Side-chain swaps in a nanobody against a flagellar synthesis protein

The surface covered by this nanobody belongs to a flagellar synthesis protein from Oxalobacteraceae. It consists mostly of helices, with an adjoining loop, and mixes nonpolar and charged side chains. Every structure and binding verdict here came from computation, not experiment.

Target sequence: MDSHEVLSLYESVADITRQMLDAARVGNWEQLAELESRCSTQVAMIKDGEPSAAMTGVVRERKVKIIRKILEDDRQIRDITEPWMARLTTIMNNASNDRNAAQTNPTS

Starting binder: EVQLVESGGGLVQAGGSLRLSCVASGITADVDVMAWYRQPPGNERDWVATIIPKYLNYADSVKGRFTVSRDNAKNTLYLQMNSLEPEDTATYYCWDPLTEIWGQGTLVTVSS

Here is the predicted structure of the unmutated complex.
Amino acid sequence: MDSHEVLSLYESVADITRQMLDAARVGNWEQLAELESRCSTQVAMIKDGEPSAAMTGVVRERKVKIIRKILEDDRQIRDITEPWMARLTTIMNNASNDRNAAQTNPTS
Amino acid sequence: EVQLVESGGGLVQAGGSLRLSCVASGITADVDVMAWYRQPPGNERDWVATIIPKYLNYADSVKGRFTVSRDNAKNTLYLQMNSLEPEDTATYYCWDPLTEIWGQGTLVTVSS
Repeated sequence: MDSHEVLSLYESVADITRQMLDAARVGNWEQLAELESRCSTQVAMIKDGEPSAAMTGVVRERKVKIIRKILEDDRQIRDITEPWMARLTTIMNNASNDRNAAQTNPTS
Repeated sequence: EVQLVESGGGLVQAGGSLRLSCVASGITADVDVMAWYRQPPGNERDWVATIIPKYLNYADSVKGRFTVSRDNAKNTLYLQMNSLEPEDTATYYCWDPLTEIWGQGTLVTVSS
């Protein structure tokens, strides 16, 4: 896979990641899940071998810039979703404890 | 200064399992975007796996046998290697594409 093909795939991942951030900001969880699936498909196509030998100068700088953009957008997606996931874990733990107590004392 | 330190290598029988660790230290090392490479004795360095936020990509030769995971709190990247074959014998490196820094490597030897 040449450096332009690798760069194009990273650009596609960056674009999809931005769309995921937009979906997360408005709470469109169905679109977020669809975008994750599309992003996974693009990432699976990346065959990024020894890139320093094939990727120099402007192309390398472009790749670094794209990866930093992906990291920044992903961090913002996590800031939106992680508090929600932590709350779900707490709710599930409380529900599990209530279920266990009910089975131990079936009179309730 | 960014450092990557691999560990967990050793001698293992074919069919066995091993978990490698890559601890990233220093400014801006980010285990969310990293890769694993390996260098068999006397050969060129081969790509093994790449992690990008929420997504993992593996070389065909290791799909289904190797799994990358991370612990962001410890800034550590893991490579779980199952069903090891003698052809997996190599020095394993983690690589940071942002700084282009390599770790020192950890040797994995798989005996038949």

Residues are numbered sequentially along each chain, not by an antibody scheme. Each candidate carried one swap and was compared with the template, the best design up to that point. The starting binder had no reliably modelled position on the target.

The first candidate carried N57F in CDR2, where the binder's Asn57 had no dependable contacts. In its presence, predicted binding appeared diminished. The complex remained uncertain, so no contact could explain the decline.

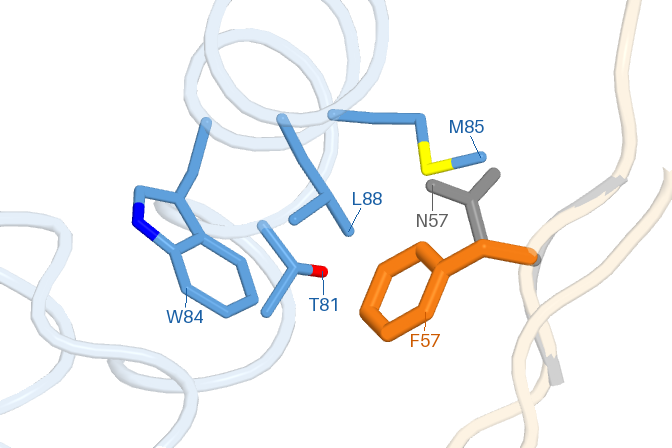
N57F near target Thr81, Trp84, Met85 and Leu88, with the template overlaid on the candidate's pose, the old side chain gray, the new one orange and target residues blue. In every panel, a dashed line is a polar contact in that particular model; the discussion ignores those that don't recur across predictions.

Y55F removed the hydroxyl from the binder's Tyr55, another CDR2 residue without established partners. Introducing it raised the predicted affinity, and this candidate became the template. A credible complex emerged, with Phe55 against the target's Met20, Glu36, Cys39 and Val43. This largely nonpolar patch may have suited a plain ring because burying a hydroxyl without a hydrogen-bond partner is costly.

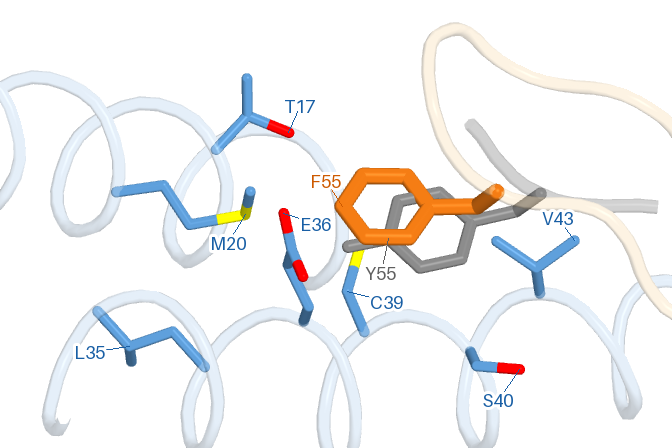
Y55F with target Met20, Glu36, Cys39 and Val43.

N57F was then tried on this template, where Asn57 rested on the target's Ala44. The swap was predicted to be strongly detrimental. The binder no longer had a well-defined placement, perhaps because a bulky ring could not fit so close to the helix.

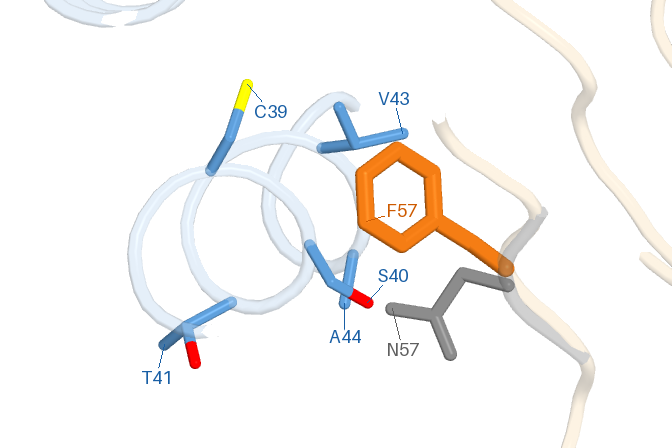
N57F overlaid on the template's pose, near target Ser40, Val43 and Ala44.

P53A replaced a CDR2 proline that lay against the target's Ile70, Leu71 and Asp74. Carrying it, the nanobody was predicted to be a much stronger binder, and it became the template. Ala53 touched only Asp74, while the binder's Lys54 gained a salt bridge to target Glu36. Phe55 lost contact with that glutamate, and the binder's Glu100 lost its bridge to target Arg60. Removing proline's rigid ring may have let CDR2 settle more comfortably.

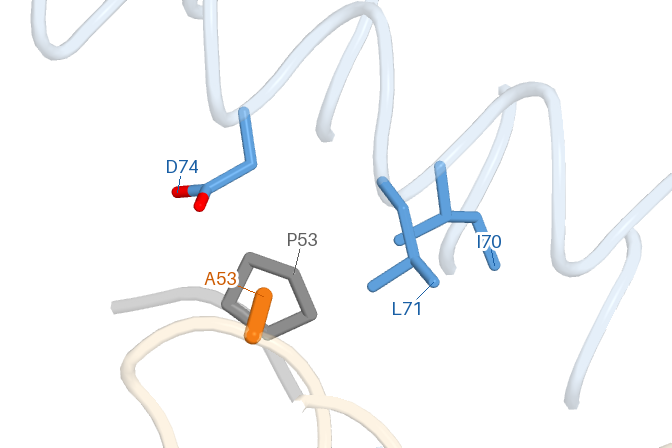
P53A with target Ile70, Leu71 and Asp74.

K54R changed the CDR2 lysine paired with the target's Glu36. This binder was expected to bind about as avidly as the template, which was retained. Arg54 bridged to both Glu36 and Asp74 and lay against Met20 and Ile77 of the target, but the binder's Trp95 lost contact with target Asp48. The shared positive charge may have been what counted.

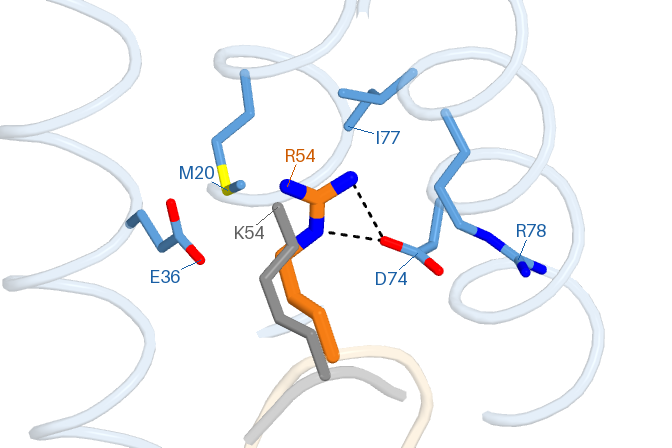
K54R with target Met20, Glu36, Asp74 and Ile77.

I52S put a small polar residue in CDR2 where isoleucine had touched the target's Val43. With it, predicted binding appeared greatly diminished. No trustworthy docking remained, suggesting that the interface depended on nonpolar bulk here.

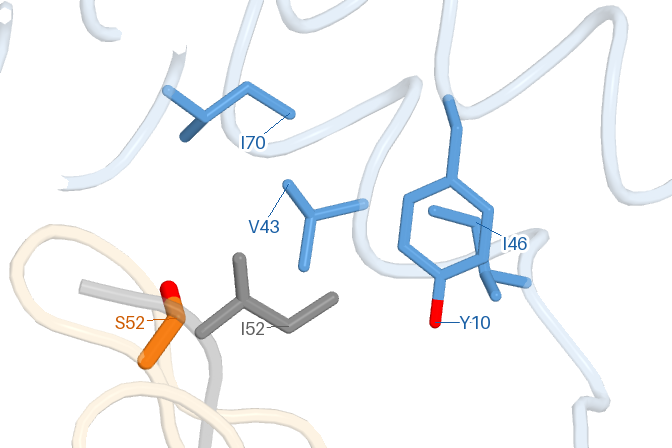
I52S overlaid on the template's pose, near target Tyr10, Val43, Ile46 and Ile70.

W95F shrank the CDR3 tryptophan lying on the target's loop residues Asp48 and Gly49. Introducing it sharply lowered the predicted affinity. Phe95 met target Glu50 instead, and the binder's framework Tyr37 moved its hydrogen bond from the backbone of Asp48 to that of Lys47. The broader tryptophan ring probably supported a better fit against this loop.

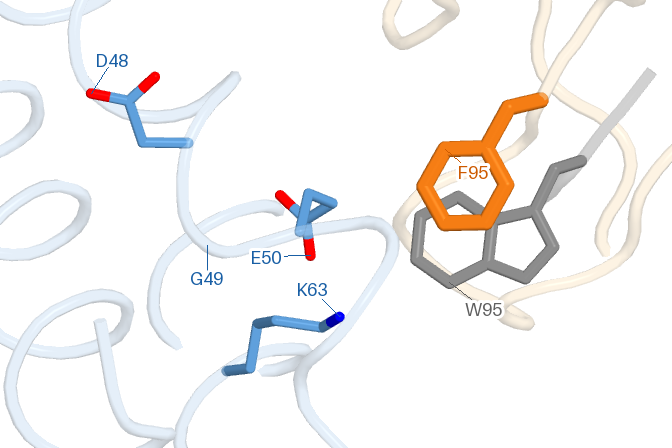
W95F with target Asp48, Gly49 and Glu50.

E100D shortened a CDR3 glutamate that touched the target's Arg60, formed a salt bridge with Lys63 and sat near the similarly charged Asp48. It was predicted to be roughly neutral, and the template stayed. The binder shifted, Asp100 only grazed Arg60, and Trp95 left the target loop. A new bridge from the binder's Asp32 to target Arg78, and relief from repulsion by Asp48, may have offset these losses.

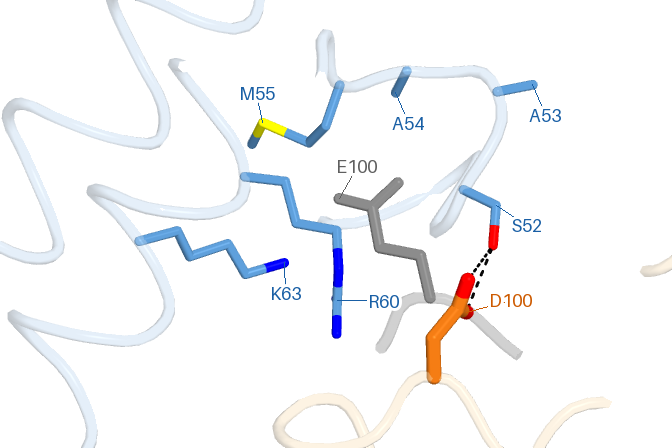
E100D with target Ala54, Met55, Arg60 and Lys63.

L98Y enlarged the CDR3 leucine nestled against the target's Val64 and Ile67. Carrying it, the nanobody was predicted to be a weaker binder. Tyr98 kept both partners and also reached target Arg68, so the contacts did not explain the decline. A flat ring may simply have fitted less well than a branched chain.

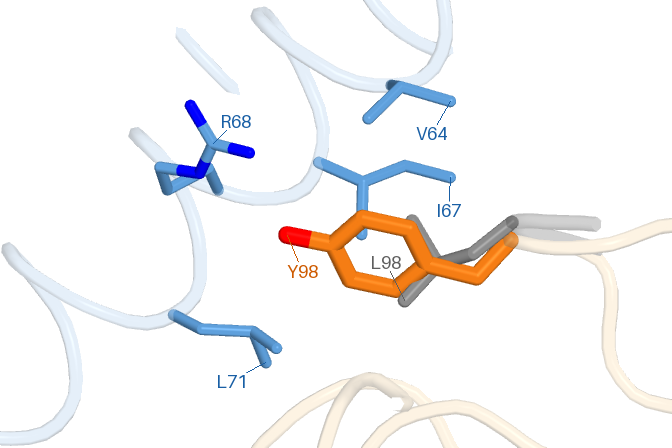
L98Y with target Val64, Ile67 and Arg68.

D32E lengthened a CDR1 aspartate that touched the target's Leu71. This candidate was expected to bind about as well as the template and was not adopted. Glu32 gave up Leu71 and formed a salt bridge with target Arg78, but also approached the negative Asp74. Attraction and repulsion plausibly cancelled.

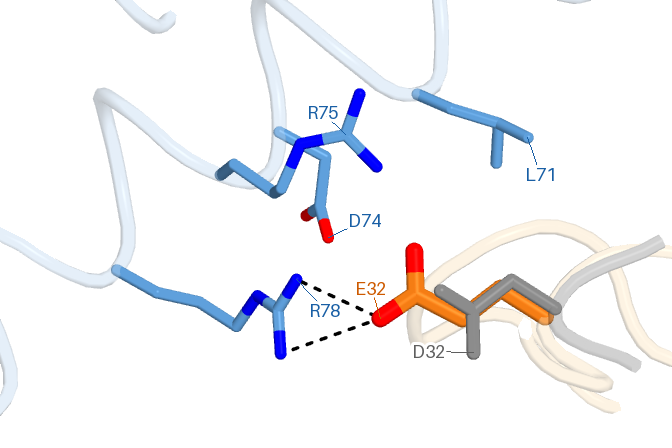
D32E with target Leu71, Asp74 and Arg78.

F55W enlarged the CDR2 ring, which in this template covered the target's Cys39, Ser40 and Val43. In its presence, predicted binding appeared essentially unaffected, so Phe55 was kept. Trp55 preserved those contacts and added target Met20. The patch seemed to accept a larger aromatic group without rewarding it.

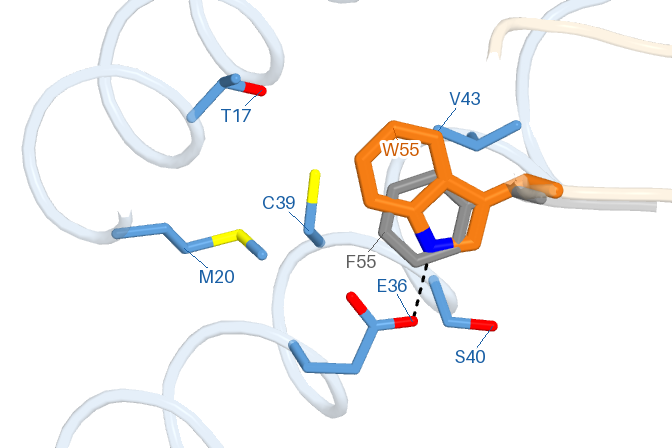
F55W with target Met20, Cys39, Ser40 and Val43.

F55S exchanged the same ring, over target Cys39, Ser40 and Val43, for serine. Introducing it lowered the predicted affinity greatly. Ser55 retained only Val43, probably leaving much of the patch uncovered, and the binder's framework Arg70 came near the likewise positive target Arg78.

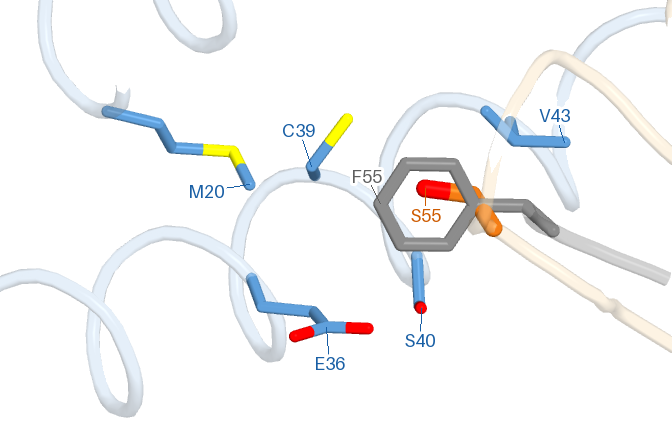
F55S with target Cys39, Ser40 and Val43.

V33M lengthened a CDR1 valine in contact with the target's Ile67. Applied to this binder, it was predicted to be detrimental. Met33 reached target Leu71 as well as Ile67, but the binder's Tyr37 and Trp95 both lost their packing against the target loop. The longer chain may have nudged the nanobody away from that loop.

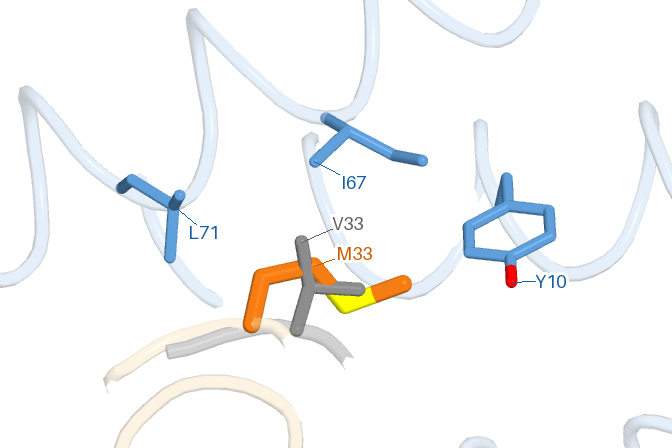
V33M with target Tyr10, Ile67 and Leu71.

F55T placed a small, branched residue where Phe55 had met the target's Cys39, Ser40 and Val43. Carrying it, the nanobody was predicted to be a far weaker binder. Thr55 scarcely reached Ser40, and a new hydrogen bond from the binder's Asn57 to that residue's backbone did not compensate. Like serine, threonine was probably too small and polar to replace the ring.

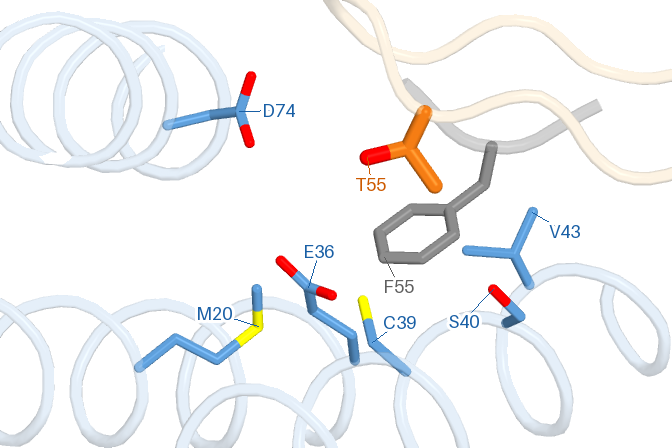
F55T with target Cys39, Ser40 and Val43.

N57R replaced the CDR2 asparagine that rested on the target's Ala44 and, in this template, hydrogen-bonded to its backbone. This candidate was expected to bind far less avidly than the template. Arg57 still touched Ala44 but bonded to the backbone of target Ile46 instead, and the binder's Trp95 lost Asp48 and Gly49 of the target. Together with N57F, this suggested little tolerance for large side chains here.

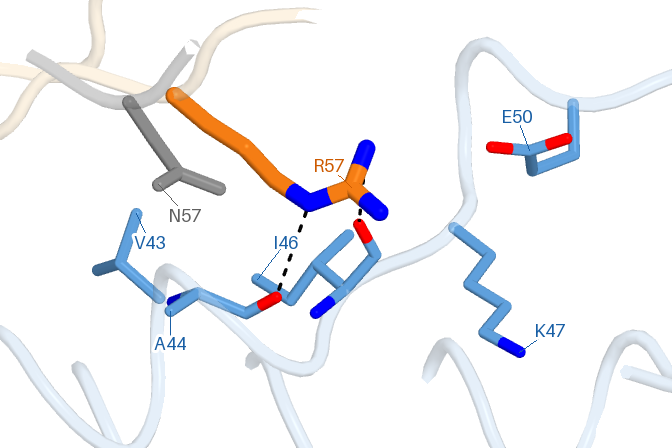
N57R with target Val43, Ala44 and Ile46.

I52L moved the branch point of the CDR2 side chain touching the target's Val43. In its presence, predicted binding appeared enhanced, and the candidate became the template. Leu52 kept Val43 and added target Tyr10. Branching farther from the backbone probably let the same nonpolar volume fill the space better.

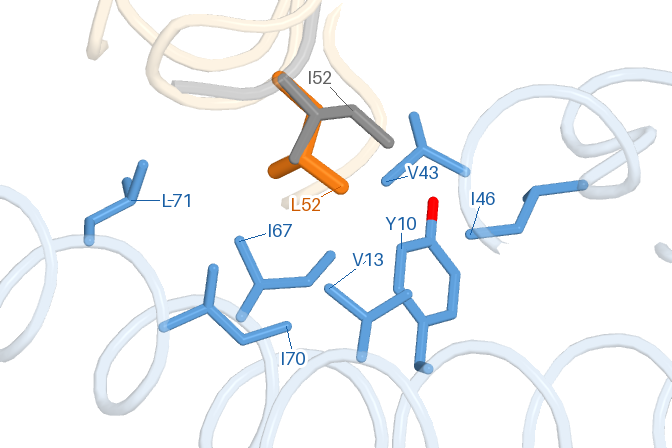
I52L with target Tyr10, Val13, Val43 and Ile70.

The best design overall therefore combined Y55F, P53A and I52L, all in CDR2. It was predicted to bind far better than the starting nanobody, through a confidently modelled interface.

Final binder: EVQLVESGGGLVQAGGSLRLSCVASGITADVDVMAWYRQPPGNERDWVATILAKFLNYADSVKGRFTVSRDNAKNTLYLQMNSLEPEDTATYYCWDPLTEIWGQGTLVTVSS

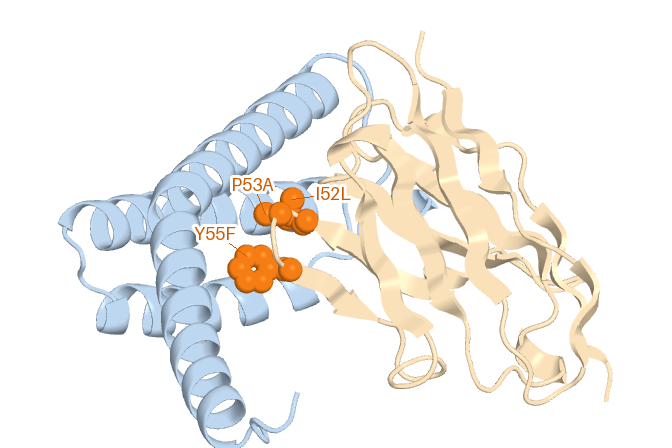
The whole final complex, with the target pale blue, the binder pale orange and the side chains that differ from the start as orange spheres.

Against this target, the predictions favored a closely fitted CDR2. Binder position 55 needed an aromatic ring without a hydroxyl, Phe or Trp, over the target's Cys39, Ser40 and Val43. Position 52 did best with leucine against target Tyr10 and Val43, position 53 with alanine rather than proline, and position 57 with a compact asparagine beside target Ala44. Either lysine or arginine served at position 54, facing target Glu36.

Elsewhere, the predictions favored keeping the binder's Trp95, alongside Tyr37, on the target's Asp48 and Gly49, and its Val33 and Leu98 against the helix bearing target Ile67. Acidic binder positions 32 and 100 tolerated either length. The final model also paired the binder's Asp30 with target Arg68, though no swap tested that bridge. The changes to avoid were small polar residues at binder positions 52 and 55, a smaller ring at 95, and added bulk at 33, 57 or 98, since extra contacts alone did not ensure better predicted binding.